The binder covers a patch of hydroxyisourate hydrolase from Alicyclobacillus where leucine-rich strands and an exposed turn lie beside the chain's C-terminal tail. It is a 66-residue minibinder that rests two helices on this surface.

Target: MGDRDMMSGCITTHILDLAQGLPAGGIEVELWRLVPQREPYRVCKCRTGPDGRPPQPLSEGHAIETGEYEIVLHTKAYYAATGGLFSAETIFPVARVRFHINDPSQHYHIPVLITPSSFTAYRGS

Starting binder: SRELREEREKIERALANLRRVERNLKEALEEAGSREEREQALHALRAVESHIDLYERELRAVEAQQ

The two are predicted to dock like this:
Amino acid sequence: MGDRDMMSGCITTHILDLAQGLPAGGIEVELWRLVPQREPYRVCKCRTGPDGRPPQPLSEGHAIETGEYEIVLHTKAYYAATGGLFSAETIFPVARVRFHINDPSQHYHIPVLITPSSFTAYRGS
Amino acid sequence: SRELREEREKIERALANLRRVERNLKEALEEAGSREEREQALHALRAVESHIDLYERELRAVEAQQ
């Protein structure tokens, strides 16, 4: 319980499917840590629940560091699974959202809005 | 018909979701800590508002068929 009061920051996301106006349930999400001059490593690989959210913060079990991270969303596979209607419209196998953490004690909520042909990310509250 | 009611309900759920995200984006714009964060939130907001307009047009079309 004291860890929550002194907890370092975390990285969370929420995926909305703009093409259907629904949370993107069941999309595969990865979080990667990118360190200059070293191999990047994967912090997390999971699927969103029906509400479009990972079941835990993407950074669970990982002490956040200053530097670069990347969220990878398997958007083409998601749209292929949800109806097939959109799969022929995308040439992007994944969506990659690179962002920089300046203060590792903060909560970084990074919602992503997706369509078969585009994505947009922003820092939420 | 049953199909039209179900279609209307899907559109209404989509609009509710999009309007919630729109509110969150307007808050993100107000709380943005940098120019880059503000620009990202504004870009996302424009995308959401465009889709709201699309769904509102679809809703009117479905309602006109009832």

All structures here are computer models, and all binding effects are predicted from them rather than measured. Swaps are made in the binder, and each trial is compared with the running best, initially the starting design.

## Trial 1

Binder A14 and V21, on helix 1, rest against target G21 and L16, while Q40, on helix 2, meets target Y122. Does A14P/V21R/Q40L do anything to binding?

Prediction: Yes, it weakens it greatly. No reliable binding arrangement emerges. Proline can disrupt a helix and arginine brings charge to a greasy contact, but neither is tested alone.

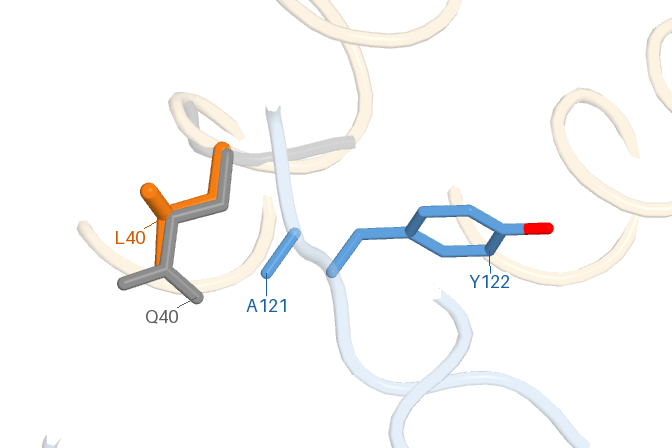
Q40L near target A121 and Y122, overlaid on the earlier pose, with the old side chain gray, the new one orange and target residues blue. Each close-up shows one of several predicted models, with close polar atoms joined by dashes; the description keeps to bonds found in a majority of the models.

## Trial 2

Binder V21 makes a nonpolar contact with target L16. With V21A, would the complex be more or less stable?

Prediction: Much less stable, with no convincing pose. Alanine offers less surface to the leucine, which may matter in this particular sequence without making valine essential.

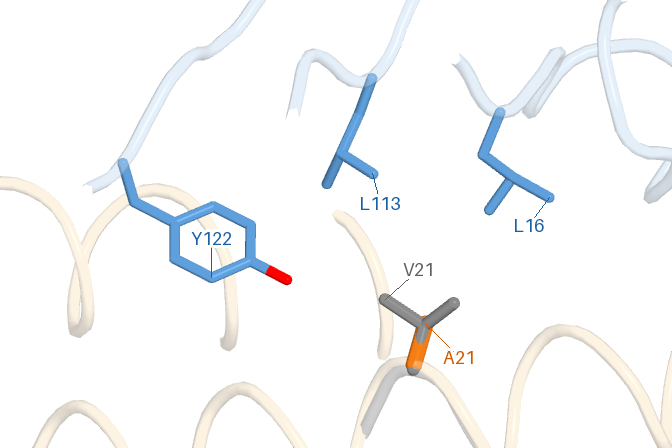
V21A near target L16, L113 and Y122, overlaid on the earlier pose.

## Trial 3

Binder A14 sits against target G21, whose backbone hydrogen-bonds to binder N17. Is binding preserved in A14N/N17I?

Prediction: No, it is sharply reduced, and the binder's placement becomes uncertain. Isoleucine's side chain cannot make that hydrogen bond, though crowding at position 14 could also contribute.

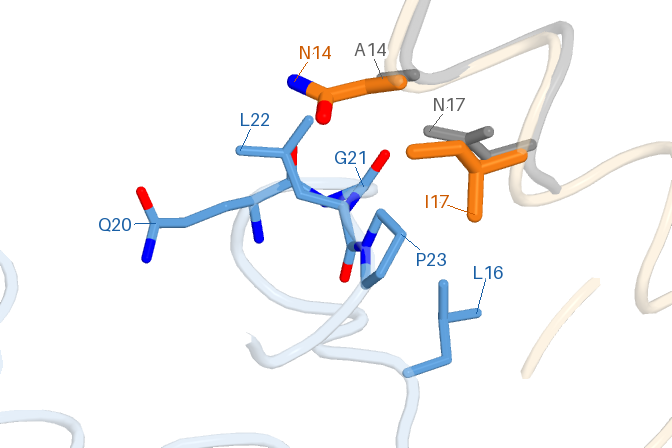
A14N/N17I near target Q20, G21 and L22, overlaid on the earlier pose.

## Trial 4

Binder R13, on helix 1, only grazes target G21. What does R13Y do to affinity?

Prediction: It lowers it substantially, leaving no dependable pose. So faint an original contact does not explain the loss.

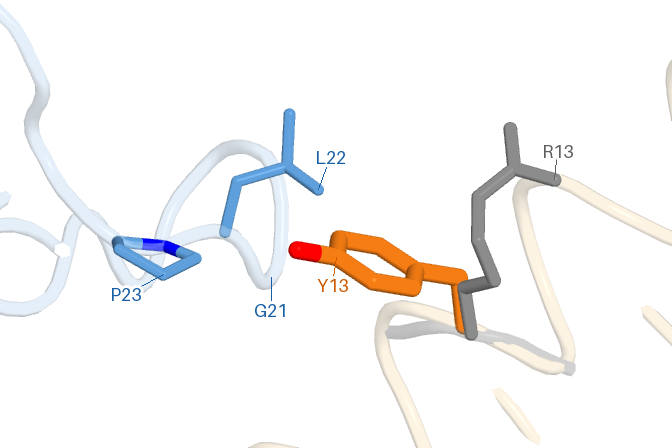
R13Y near target G21, L22 and P23, overlaid on the earlier pose.

## Trial 5

Binder A14 touches target G21, and V21 touches target L16. Does A14N/V21L improve binding?

Prediction: No, it is a large regression, without a settled pose. Both side chains grow and may fit poorly, but their effects cannot be separated.

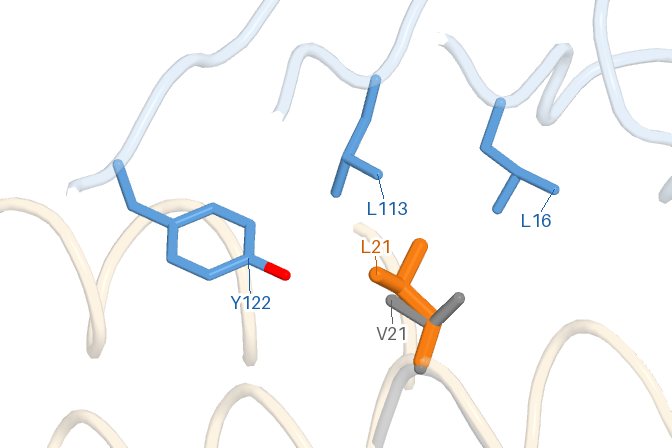
V21L near target L16, L113 and Y122, overlaid on the earlier pose.

## Trial 6

Besides the A14 and V21 contacts, binder E37 on helix 2 forms a salt bridge with target R123. Does A14H/V21I/E37D affect binding?

Prediction: Yes, it weakens it severely, and no trustworthy pose remains. Histidine adds bulk beside the target's glycine, while aspartate keeps the charge but may lack the reach.

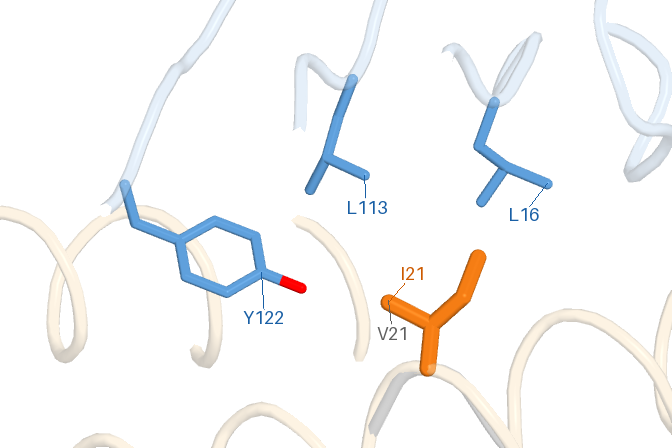
V21I near target L16, L113 and Y122, overlaid on the earlier pose.

## Trial 7

On helix 1, binder L18 brushes target L16 and L18, and binder E27 brushes target S125. Would L18K/E27Q make the complex more or less stable?

Prediction: Far less stable. The binder adopts a different pose, in which neither new residue keeps a steady contact. Lysine may be unwelcome beside the target's leucines.

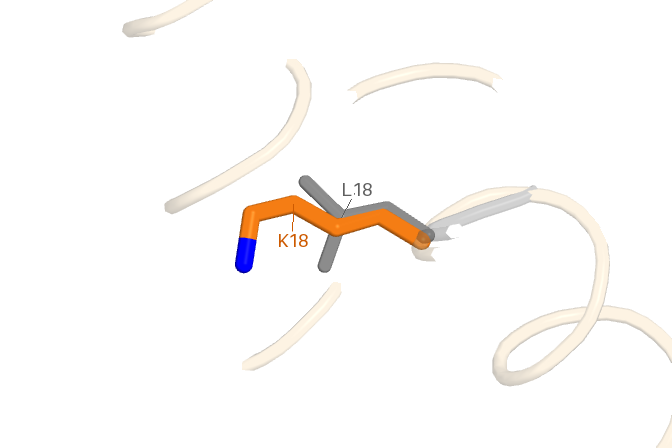
L18K with the old binder laid onto the new pose and no target residue close enough to draw.

## Trial 8

Binder A14 contacts target G21; on helix 2, A47 skims target L18 and H51 presses against it. Is binding preserved in A14M/A47Q/H51K?

Prediction: No, it is reduced. M14 and K51 keep the old contacts and Q47 hydrogen-bonds to target T120, but binder Y55 loses its bond to the target's Q20 backbone. The new bond apparently does not offset the other changes.

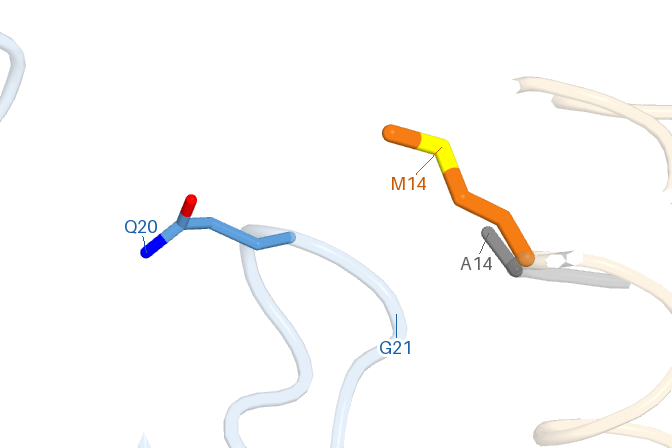
A14M beside target Q20 and G21.

## Trial 9

Binder A14 lies against target G21. What does A14Y alone do to affinity?

Prediction: It lowers it greatly, with no credible pose. Glycine lets a helix approach closely, and the gap probably cannot hold an aromatic ring.

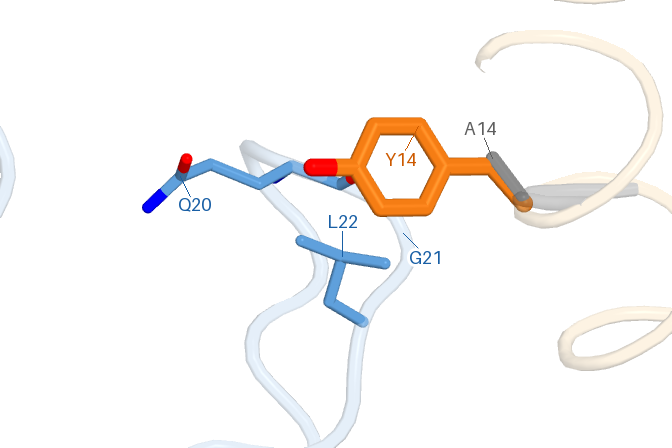
A14Y near target Q20, G21 and L22, overlaid on the earlier pose.

## Trial 10

Binder E27 lightly touches target S125, and E58, on helix 2, has no consistent target contact. Does E27R/E58R improve binding?

Prediction: Yes, and this becomes the running best. R27 still only skims S125 and R58 gains no steady partner, so contacts do not explain the gain. Replacing acids with bases may improve the overall charge balance.

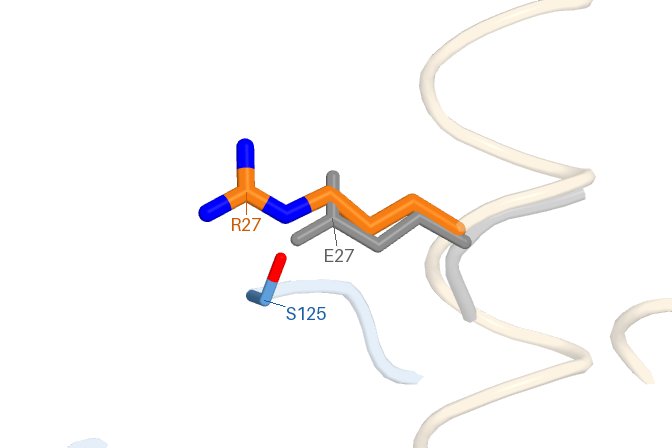
E27R beside target S125.

## Trial 11

In the running best, binder A14 and L18 both rest on target G21, and N17 hydrogen-bonds to its backbone. Does A14G/N17Y/L18F change binding?

Prediction: Yes, it weakens it drastically, and the pose is unresolved. Glycine can loosen the helix, and the rings may crowd the target's turn while displacing asparagine's bond.

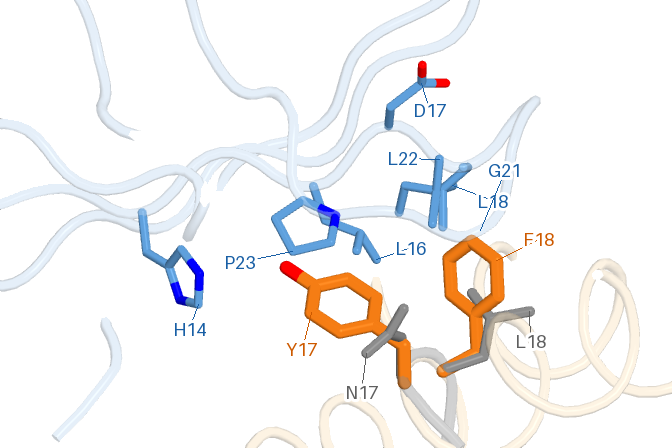
N17Y/L18F near target L16, L18 and G21, overlaid on the earlier pose.

## Trial 12

Binder Y55, on helix 2, hydrogen-bonds to the backbone of target A19 and Q20. With Y55R, would the complex be more or less stable?

Prediction: More stable, so the swap is carried forward. R55 bonds to the backbone of target L18 and A19. Binder H51 also gains a bond to the target's L18 backbone, and binder H43 now leans on target T120. Arginine's flexible reach and multiple donors likely suit the turn's carbonyl oxygens.

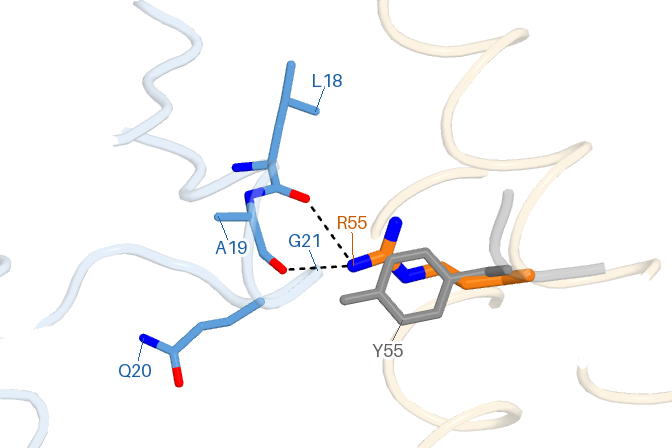
Y55R beside target L18, A19, Q20 and G21.

## Trial 13

Binder V21 contacts target L16, while Q40 and H43, on helix 2, contact target Y122 and T120. Is binding preserved in V21A/Q40N/H43N?

Prediction: Preserved and improved, giving a new running best. N40 stays against Y122, A21 just grazes L16, and N43 has no steady contact. These lighter contacts do not explain the gain. V21A was predicted to be very costly in trial 2, so its effect seems to depend on the surrounding sequence.

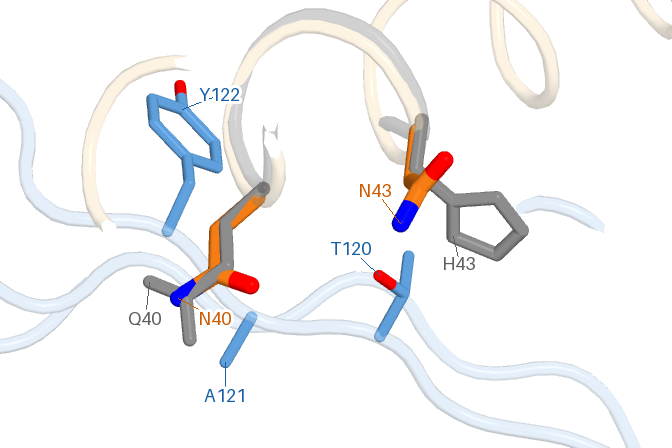
Q40N/H43N beside target T120, A121 and Y122.

## Trial 14

Binder A28, on helix 1, sits against target Y122, and V48, on helix 2, brushes target L18 and L113. What does A28F/V48I do to affinity?

Prediction: It lowers it markedly. I48 meets L113, but F28 lies against target R123 and G124 instead of Y122, and binder E31 loses its hydrogen bond to target S125. The ring may push the tail out of place.

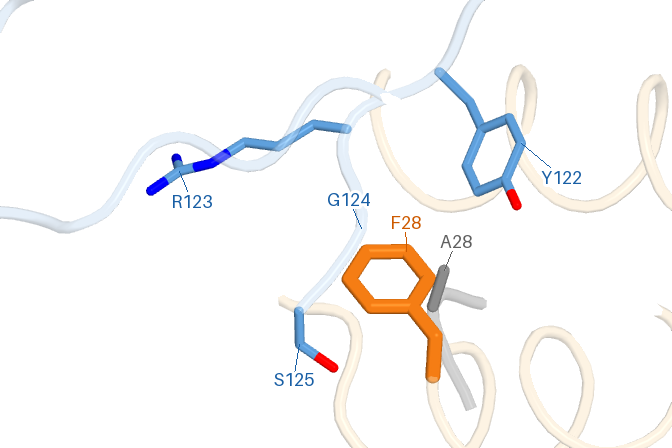
A28F beside target Y122, R123, G124 and S125.

## Trial 15

Binder E31, on helix 1, makes a backbone hydrogen bond with target R4 and also bonds to target S125. On helix 2, E37 forms salt bridges with target R4 and R123, and A44 touches target Y122. Does E31Y/E37Q/A44V improve binding?

Prediction: No, it is a major regression, with no reliable pose. Removing both acids beside the target's arginines is a plausible cause, as is crowding Y122.

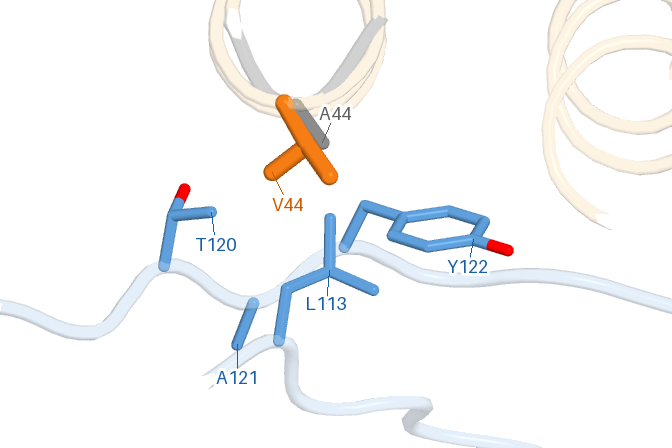
A44V near target L113, T120 and Y122, overlaid on the earlier pose.

## Trial 16

Binder A14 rests on target G21, and V48 just reaches target L18 and L113. Does A14L/V48Y do anything to binding?

Prediction: Yes, it weakens it greatly, leaving the placement uncertain. Either larger side chain could hold its helix away from the surface.

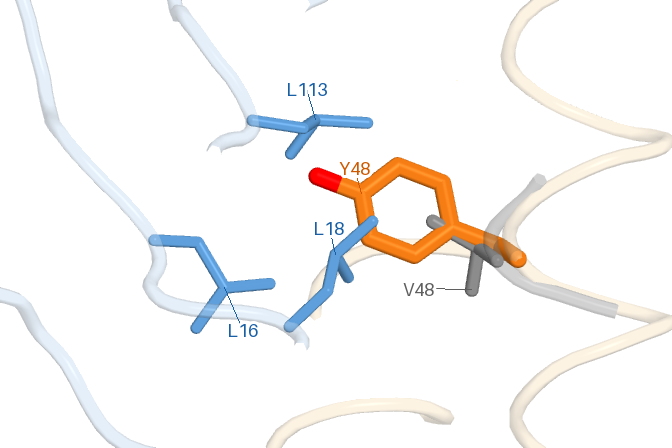
V48Y near target L16, L18 and L113, overlaid on the earlier pose.

## Trial 17

Binder A14 and A44 touch target G21 and Y122, while E31 bonds with target R4 and S125. Would A14E/E31D/A44R make the complex more or less stable?

Prediction: Much less stable, with no convincing pose. Long, charged side chains probably fit badly in these close contacts, and aspartate may fall short of S125.

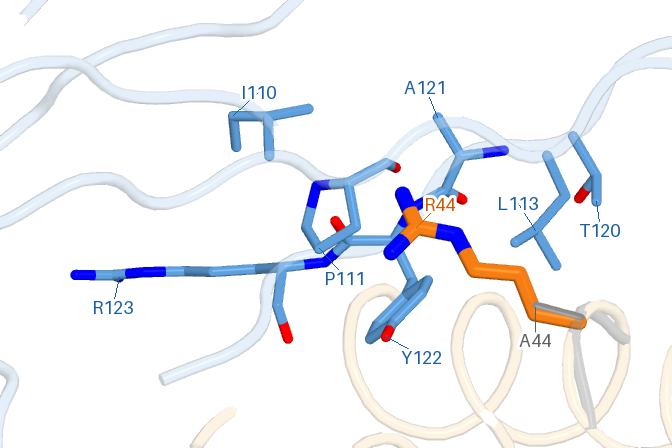
A44R near target L113, T120, Y122 and R123, overlaid on the earlier pose.

## The resulting design

The overall best comes from trial 13 and carries V21A/E27R/Q40N/H43N/Y55R/E58R. It is predicted to bind far better than the start, with a confidently modelled interface.

Final binder: SRELREEREKIERALANLRRAERNLKRALEEAGSREERENALNALRAVESHIDLRERRLRAVEAQQ

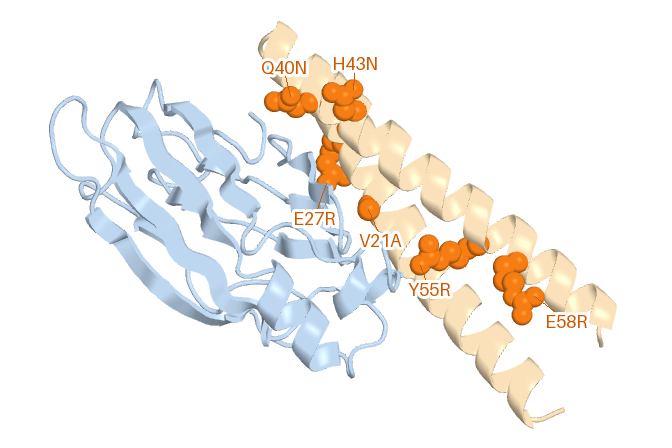
The final complex, with the target pale blue, the binder pale orange and side chains that differ from the start as orange spheres.

## What this target wants

At the target's L18–G21 turn, the predictions favor hydrogen bonds to the backbone, supplied by binder N17, H51 and R55. Arginine at 55 is the only gain traced to a single swap. Beside them, binder A14 fits against target G21 and R13 rests on target L22.

At the tail, the models surround target Y122 with binder L25, A28, N40 and A44. They favor glutamate at 37 for target R4 and R123, and at 31 for target R4 and S125. Binder R27 also bonds to S125 in the final model.

The predictions argue against tyrosine at binder position 13 or 14. More tentatively, since the swaps came in groups, they argue against enlarging 28, 44 or 48, replacing N17 or the binder's L18, and shortening or neutralizing E31 and E37. Position 21 appears to depend on context. Overall, they favor small side chains where the helices lie close, with longer polar ones reaching the target's exposed backbone and arginines.